# Antibody variants against a Lactobacillaceae putative bacteriophage related protein

The antibody Fv covered a mostly helical surface of its target, a putative bacteriophage related protein from Lactobacillaceae. That surface mixed lysines and glutamates with hydrophobic side chains and took in a short loop and part of a strand.

Target sequence: MEPIFALKWLKLLVSENKFLLVKRKASHASPVTKEMVKLIVNDLSMKDFVKSEKDRDFPNEYVWIYETTFRIKYYIKFKFINKGQEILFISFHEALY

Starting Fv: VH: QVQLVQSGAEVKKPGASVKVSCKAFGYTFTDSSIHWVRQAPGQGLEWVGWIAGDGPVANYAQKFQGRVTMTRDTSISTAYMELSRLRSDDTAVYYCARTLGIYASMDIWGQGTMVTVSS VL: DIQMTQSPSSVSASVGDRVTIACRASESIDSDLNWYQQRPGKAPQLLIYAASRLESGVPSRFSGSGSGTDFTLTINSLQPEDFATYYCQQSDDFPRTFGGGTKLEIK

Modelled complex:
Amino acid sequence: MEPIFALKWLKLLVSENKFLLVKRKASHASPVTKEMVKLIVNDLSMKDFVKSEKDRDFPNEYVWIYETTFRIKYYIKFKFINKGQEILFISFHEALY
Amino acid sequence: QVQLVQSGAEVKKPGASVKVSCKAFGYTFTDSSIHWVRQAPGQGLEWVGWIAGDGPVANYAQKFQGRVTMTRDTSISTAYMELSRLRSDDTAVYYCARTLGIYASMDIWGQGTMVTVSS
Amino acid sequence: DIQMTQSPSSVSASVGDRVTIACRASESIDSDLNWYQQRPGKAPQLLIYAASRLESGVPSRFSGSGSGTDFTLTINSLQPEDFATYYCQQSDDFPRTFGGGTKLEIK
Repeated sequence: MEPIFALKWLKLLVSENKFLLVKRKASHASPVTKEMVKLIVNDLSMKDFVKSEKDRDFPNEYVWIYETTFRIKYYIKFKFINKGQEILFISFHEALY
Repeated sequence: QVQLVQSGAEVKKPGASVKVSCKAFGYTFTDSSIHWVRQAPGQGLEWVGWIAGDGPVANYAQKFQGRVTMTRDTSISTAYMELSRLRSDDTAVYYCARTLGIYASMDIWGQGTMVTVSS
Repeated sequence: DIQMTQSPSSVSASVGDRVTIACRASESIDSDLNWYQQRPGKAPQLLIYAASRLESGVPSRFSGSGSGTDFTLTINSLQPEDFATYYCQQSDDFPRTFGGGTKLEIK
């Protein structure tokens, strides 16, 4: 899957609330709200793309990594689940300097 | 002048299929989703399903699973809903509606397509 | 599925009245609630999204409030064109679900 198509499909699924966030207790920043996820994802472009890599637990699946600034810098890591019908955000938190 | 224009009314017999079209004007179809909502005579609104304007994503309400197929043709900015094995209680006005942007709100609706199922 | 309970099912009111319509979700939907107006023989039209955000071109006499499970549509100073059926709809999860509607009739 080309990164530009993955980004487009991320935006469509997120706009429809077809996403899940992995809960993180060790974050030093406040949890990202659903509305903030939607605003930040809407602003993503291919210049924010860092890399894609194979999922350790599911080697035929890819994880997509973005870094973007939306007031602060965010680290975003996601994958497609449920046969591409839903987004799982593995990471969505402030990126450390 | 953003609008959705639907195909005309249909009269069908039980057991037949119907395919309703929904053509988008005045915006970039592939940036949006199309939802299908029906309304039986004198009744409320019932969500049938949705399809993304691009990519392989569609979901249907459970009661329609196995009987409905939603497709699109991006080259003509058109979404389709096909409902098979029609019954008399499928008689309704079928609407398409778009969602665009970051909120999942149906901001533009088609004019509706009356589908009548009678023997 | 998230069930949406709308009340009342109908209301009679006069031009100039203030009307409040309630919508309750069977579980929290945060602020993912939309309100639609449907005039007889017409397609629904979006009035309010994200519980309280007024759609462009909708008169300011319409307002929405609430979050979680309890939501309210308020129409201040009813106008003749406001006599219609109103639906709430959640967009938090799939399938999308609507309230049963509230028919607003002239007294």

All structures, and every gain, loss or tie in binding, came from computation rather than measurement. Binder residues are marked HC (heavy chain) or LC (light chain), and unmarked residues are the target's. Numbering runs sequentially along each chain and follows no antibody scheme. Each variant was made from the current lead, initially the starting Fv, and replaced it only if it ranked higher.

## Variant 1

G to V at HC position 55 was paired with R to I at LC position 53. The glycine had grazed W9, and the arginine had formed a salt bridge with E35. Predicted engagement of the target waned sharply. No reliable complex emerged, and the effects of the two mutations could not be separated.

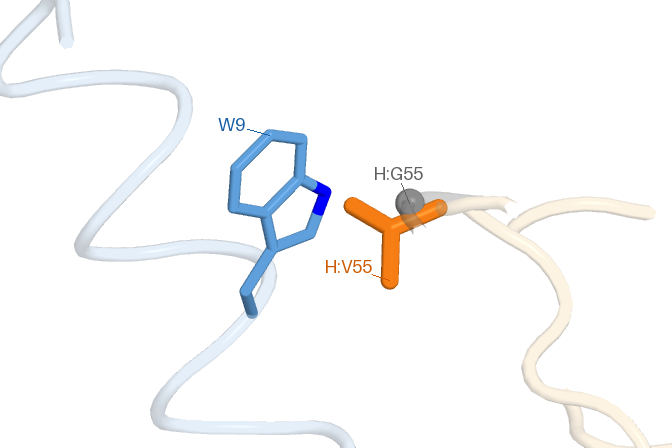
G to V at HC position 55 near W9, overlaid on the lead's pose, with the old side chain gray, the new one orange and target residues blue. Dashes in these pictures mark polar contacts in a single prediction; only those that persist from model to model count as bonds in the text.

## Variant 2

G to M at HC position 55 changed only the glycine beside W9. Given this mutation, the variant was expected to fall far short of the current lead in binding. It could not be placed confidently on the target, perhaps because CDR-H2, with its starting neighbors, accommodated a side chain here poorly.

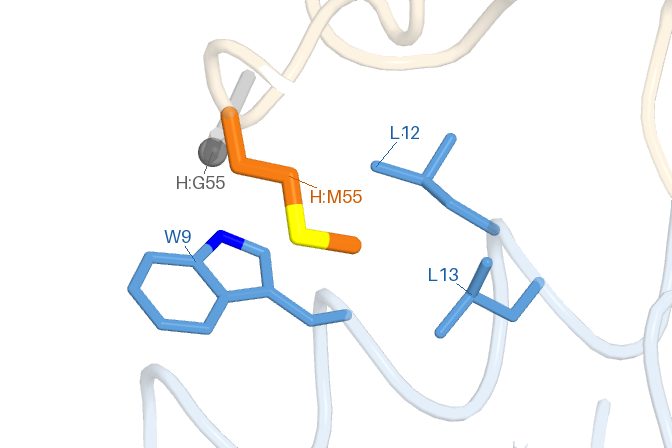
G to M at HC position 55, overlaid on the lead's pose beside W9, L12 and L13.

## Variant 3

D to L at HC position 54 came with D to K at LC position 93. HC D54 had packed against K8 and formed a salt bridge with it, while LC D93 had no lasting contact. With both made, predicted binding went up, and this became the current lead.

HC L54 still lay against K8, and LC K93 made no steady contact. HC N59 gained a hydrogen bond to K18, while those from HC S33 to E16 and the HC A58 backbone to Q85 disappeared. Leucine may have suited the hydrophobic surroundings of K8, though neither mutation was tested alone.

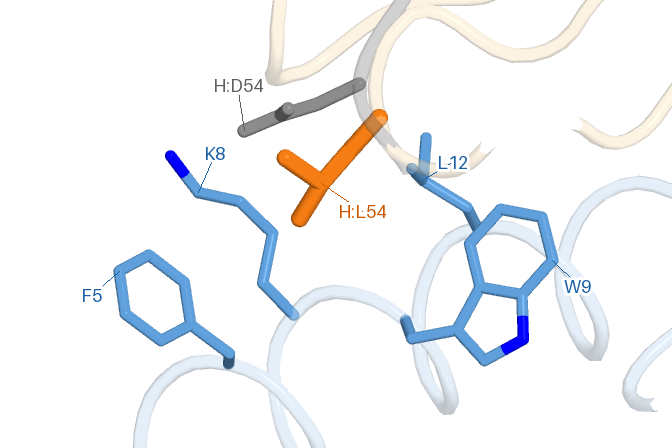
D to L at HC position 54, with F5, K8, W9 and L12.

## Variant 4

The HC received D to Y at position 31, S to I at position 33 and Y to K at position 103. The old residues had, respectively, formed a salt bridge with K8, brushed L12 and E16, and hydrogen-bonded to E35. Where these mutations were made, modelled affinity dropped steeply. No dependable structure resulted, so lost polar contacts and crowding near E16 remained only possible causes.

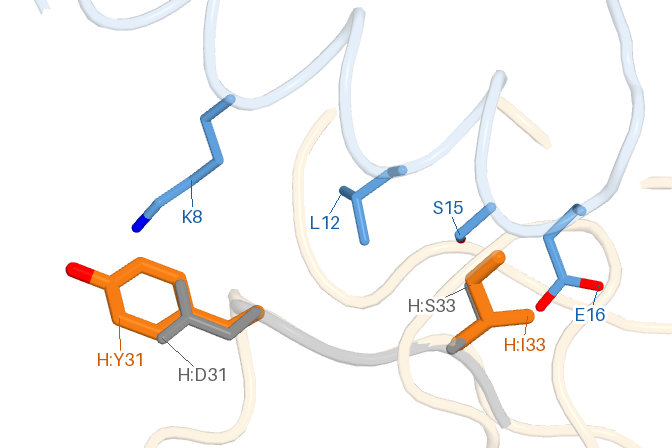
D to Y at HC position 31 and S to I at HC position 33, overlaid on the lead's pose with K8, L12, S15 and E16.

## Variant 5

T to D at HC position 30 replaced a hydrogen-bond partner of K8. The computed result was essentially unaltered binding, and the lead stood. HC D30 only skimmed L12, suggesting that the hydrogen bond had contributed little.

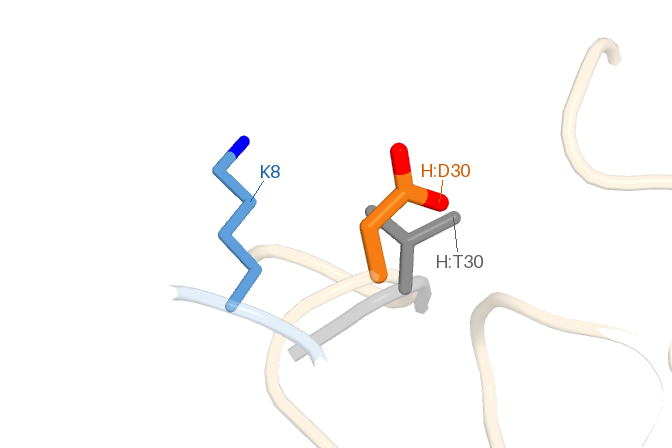
T to D at HC position 30, with K8.

## Variant 6

D to L at HC position 31 accompanied F to Y at LC position 94. The aspartate had paired with K8, and the phenylalanine had rested against E16 and K18. Modelled engagement waned greatly. Without a trustworthy complex, the lost charge and the added hydroxyl both remained suspects.

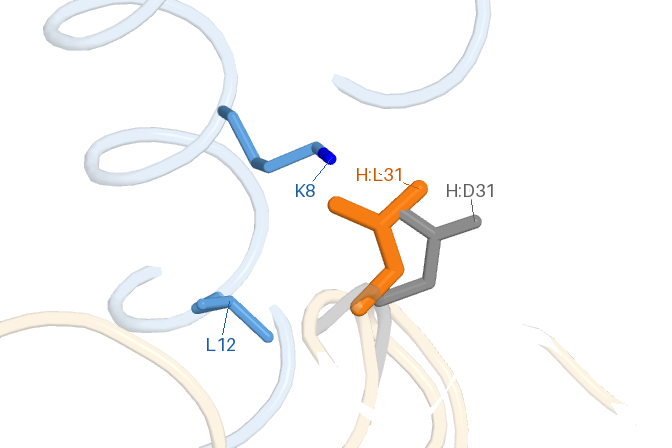
D to L at HC position 31, overlaid on the lead's pose near K8 and L12.

## Variant 7

T to R at HC position 99 altered a CDR-H3 residue hydrogen-bonded to E16. Given this mutation, the variant was expected to roughly equal the current lead in binding, and it was not kept. HC R99 formed a salt bridge with E16, hydrogen-bonded to S15 and packed against both. HC S33 regained its bond to E16, and HC W50 and HC A52 met L12. The cost of confining a long, charged side chain may have offset these gains.

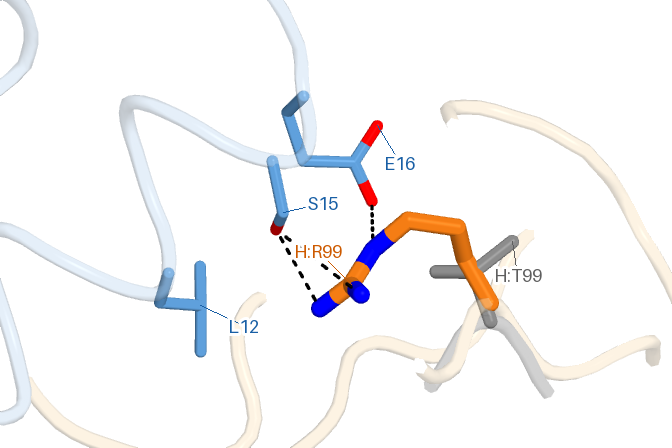
T to R at HC position 99, with L12, S15 and E16.

## Variant 8

This variant combined D to W at HC position 31, D to N at LC position 32 and S to R at LC position 91. The aspartates had formed salt bridges with K8 and K34, respectively, and both LC D32 and the LC S91 backbone had hydrogen-bonded to N17. With all three made, predicted binding went far down. No convincing pose was found. Added bulk and a more positive surface facing target lysines were plausible causes.

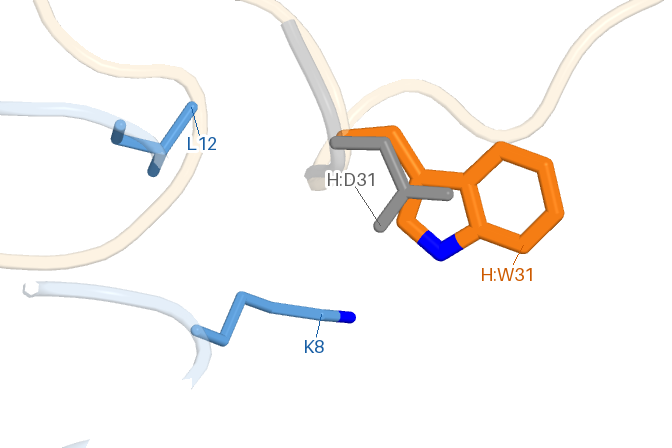
D to W at HC position 31, overlaid on the lead's pose near K8 and L12.

## Variant 9

F to H at LC position 94 exchanged the ring lying against E16 and K18. Where this mutation was made, predicted affinity was about preserved, leaving the lead in place. Histidine kept both packing contacts and hydrogen-bonded to E16. HC A104 met S15, while LC R96 lost its bond to the E16 backbone. Another flat ring apparently served, with one hydrogen bond traded for another.

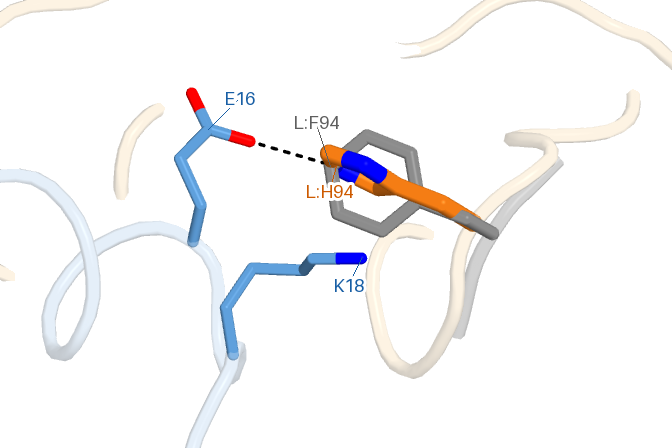
F to H at LC position 94, with E16 and K18.

## Variant 10

The mutations were L to V at HC position 54, Y to K at HC position 103 and D to W at LC position 92. The old residues had, in order, packed against K8, hydrogen-bonded to E35 and formed a salt bridge with K34. Much weaker binding was computed for the combination.

HC V54 touched K8 and W9, but HC K103 found no stable partner. LC W92 lay against K34 and bonded to N17 through its backbone. HC I102 lost its hold on K38, and HC A104 left E16. Disruption along the K34 to K38 helix probably contributed.

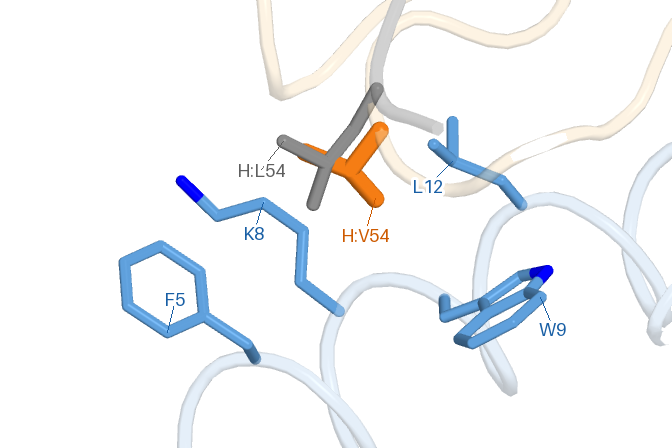
L to V at HC position 54, with F5, K8, W9 and L12.

## Variant 11

D to T at HC position 31 joined S to G at LC position 91 and F to L at LC position 94. These sites had supplied a salt bridge to K8, a backbone hydrogen bond to N17, and packing against E16 and K18. Predicted engagement weakened severely. The complex was too uncertain to show which mutation mattered.

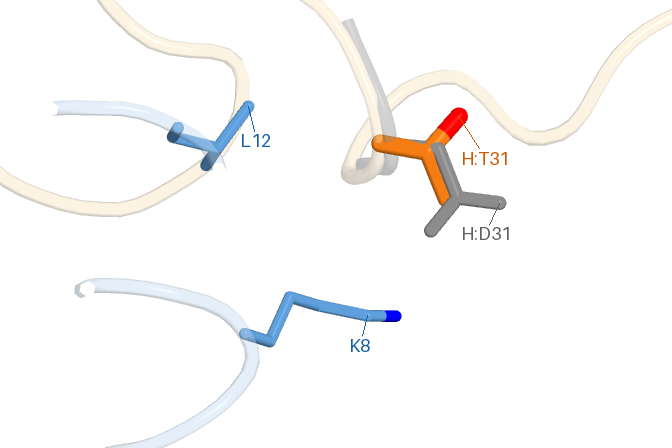
D to T at HC position 31, overlaid on the lead's pose near K8 and L12.

## Variant 12

The HC took G to M at position 55, V to L at position 57 and N to E at position 59. The glycine had no persistent contact, the valine had packed against W9 and Q85, and the asparagine had hydrogen-bonded to K18 and Q85. Given these mutations, the variant was expected to surpass the current lead in binding, and all three were carried forward.

HC M55 packed against W9, HC L57 kept valine's partners, and HC E59 formed a salt bridge with K18. HC A52 met L12, while HC T30 and HC D31 released K8. Better coverage of W9 and the new charge pair plausibly helped. The same methionine had fared badly in variant 2, so its effect seemed to depend on its neighbors, which now included HC L54.

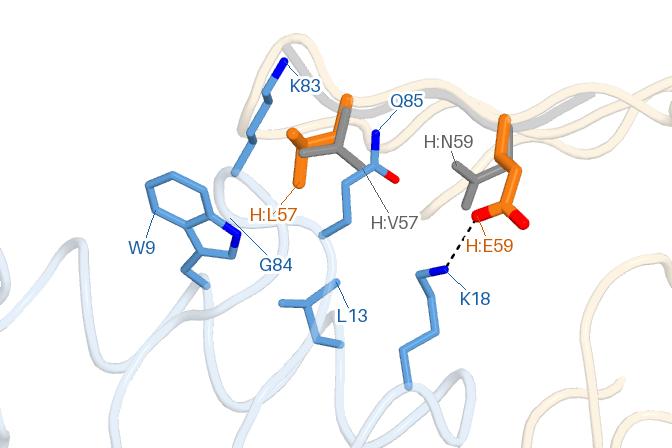
V to L at HC position 57 and N to E at HC position 59, with W9, L13, K18 and Q85.

## Variant 13

R to H at LC position 96 replaced an arginine that had held E16 by a salt bridge and a hydrogen bond to its backbone. With this mutation made, predicted binding went down drastically. No credible complex remained. Histidine, shorter and mostly neutral, probably could not supply the reach and charge that E16 required.

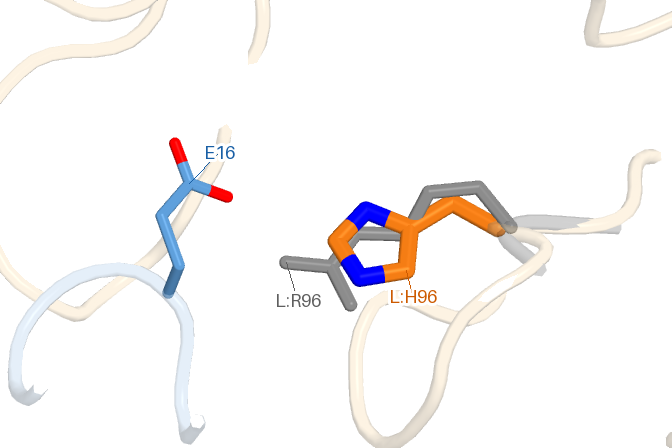
R to H at LC position 96, overlaid on the lead's pose beside E16.

## Variant 14

L to V at HC position 57 restored the starting residue at a site touching W9 and Q85. Where this mutation was made, modelled affinity climbed, and the variant became the current lead. Valine touched the same two residues, so the contacts did not explain the gain. Its compact shape may simply have fitted more easily.

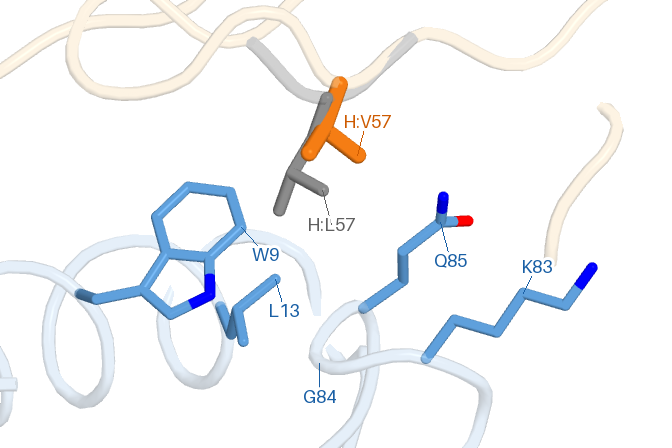
L to V at HC position 57, with W9, L13, K83, G84 and Q85.

## Variant 15

M to F at HC position 55 and E to N at HC position 59 came with F to R at LC position 94. HC M55 had packed against F5 and W9, HC E59 had paired with K18, and LC F94 had covered E16 and K18. Far weaker binding was computed for this set.

HC F55 touched M1 and W9, and HC N59 hydrogen-bonded to K18 and Q85. LC R94 formed a salt bridge with E86 but lay against the positive K18. HC L54 lost its packing with F5, as did HC I102 with K38. Removing an acid near K18 while adding a like charge was a likely cost.

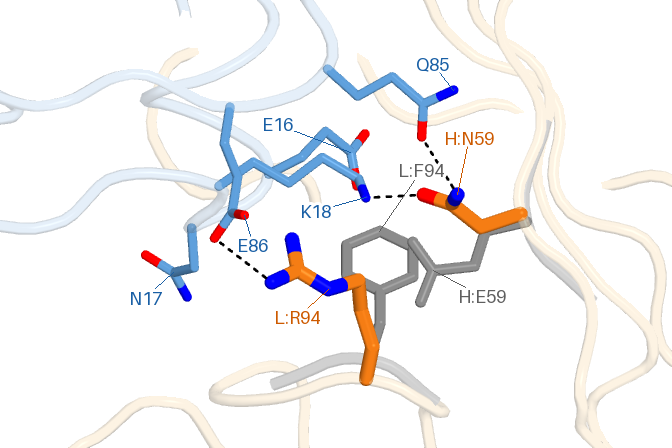
F to R at LC position 94 and E to N at HC position 59, with E16, N17, K18, Q85 and E86.

## Variant 16

This variant carried I to E at HC position 102, D to R at LC position 30 and F to Y at LC position 94. HC I102 had packed against K38 and N42, its backbone bonding to K38. LC D30 had paired with K34, and LC F94 had rested on E16 and K18. Predicted engagement waned steeply, with no reliable pose. Lost hydrophobic packing or repulsion from K34 could have contributed, as could the tyrosine shared with variant 6.

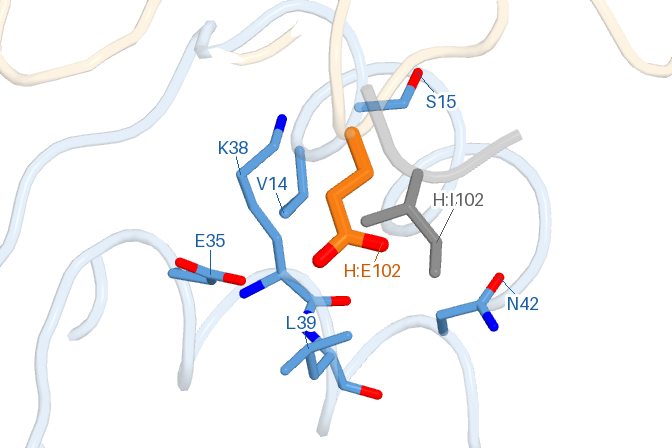
I to E at HC position 102, overlaid on the lead's pose with E35, K38, L39 and N42.

## Variant 17

T to R at HC position 30 and A to G at HC position 104 accompanied D to T at LC position 30. The old residues had, respectively, grazed L12, packed against E16 and formed a salt bridge with K34. Given these mutations, the variant was expected to about match the current lead in binding, and it was not retained. HC R30 brushed F5 and L12, HC G104 brushed S15, and LC T30 hydrogen-bonded to K34. The other LC aspartates at K34 may have cushioned the lost charge.

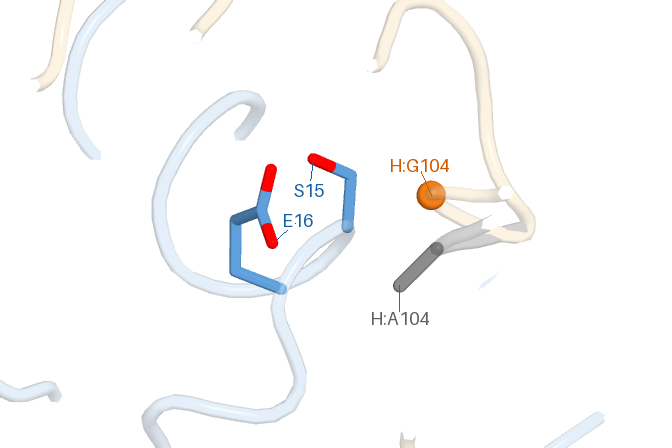
A to G at HC position 104, with S15 and E16.

## Variant 18

T to Y at HC position 30 was combined with F to E at LC position 94. The threonine had lightly touched L12, and the phenylalanine had packed against E16 and K18. With both made, predicted binding went far down. The Fv shifted on the target, leaving HC Y30 just reaching M1 and LC E94 without a lasting contact. HC W50 lost its packing with K18, as did HC I102 with K38. Swapping a ring for an acid near E16 plausibly unsettled the interface.

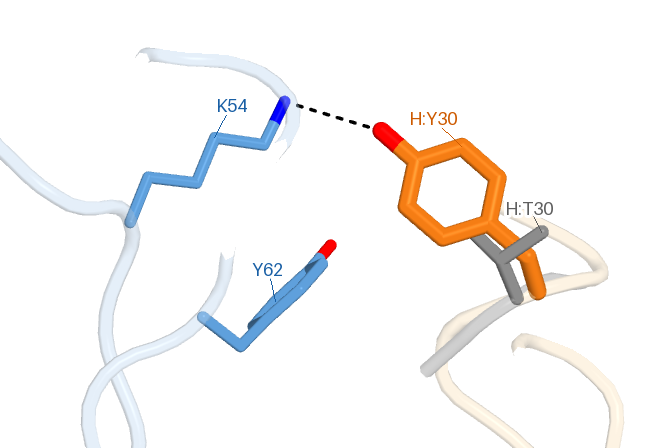
T to Y at HC position 30, with the lead overlaid on the variant's pose and target K54 and Y62 drawn.

## The final design

Variant 14 ranked best overall, far above the start, and had a confidently predicted interface. It differed from the start by D to L at HC position 54, G to M at HC position 55, N to E at HC position 59 and D to K at LC position 93.

Final Fv: VH: QVQLVQSGAEVKKPGASVKVSCKAFGYTFTDSSIHWVRQAPGQGLEWVGWIAGLMPVAEYAQKFQGRVTMTRDTSISTAYMELSRLRSDDTAVYYCARTLGIYASMDIWGQGTMVTVSS VL: DIQMTQSPSSVSASVGDRVTIACRASESIDSDLNWYQQRPGKAPQLLIYAASRLESGVPSRFSGSGSGTDFTLTINSLQPEDFATYYCQQSDKFPRTFGGGTKLEIK

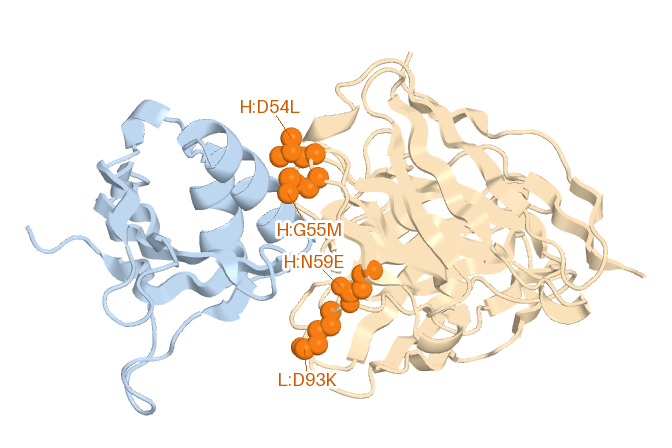
The final complex, with the target pale blue, the binder pale orange and side chains that differ from the start as orange spheres.

## What the target wanted from a binder

The predictions favored a polar network around E16, with a long, positive side chain at LC R96 and hydrogen bonds from HC S33, HC H35 and HC T99. The rings of HC W50 and LC F94 covered E16 and K18, and histidine was an acceptable substitute for the latter.

They also favored hydrophobic CDR-H2 residues over F5 and W9, namely HC L54 and HC M55, together with acidic HC E59 facing K18. Valine was preferred to leucine at HC position 57. Along the other helix, LC D30, LC D32 and LC D92 surrounded K34, LC R53 and HC Y103 held E35, and HC I102 packed against K38 and N42.

HC positions 30, 99 and 104 and LC position 30 tolerated some change without benefit. The predictions argued against histidine at LC position 96 and against methionine at HC position 55 in an otherwise unchanged loop. Less certainly, because the mutations came in groups, they disfavored replacing HC D31, HC I102 or HC Y103, removing the ring at LC position 94, and placing like charges beside E16, K18 or K34.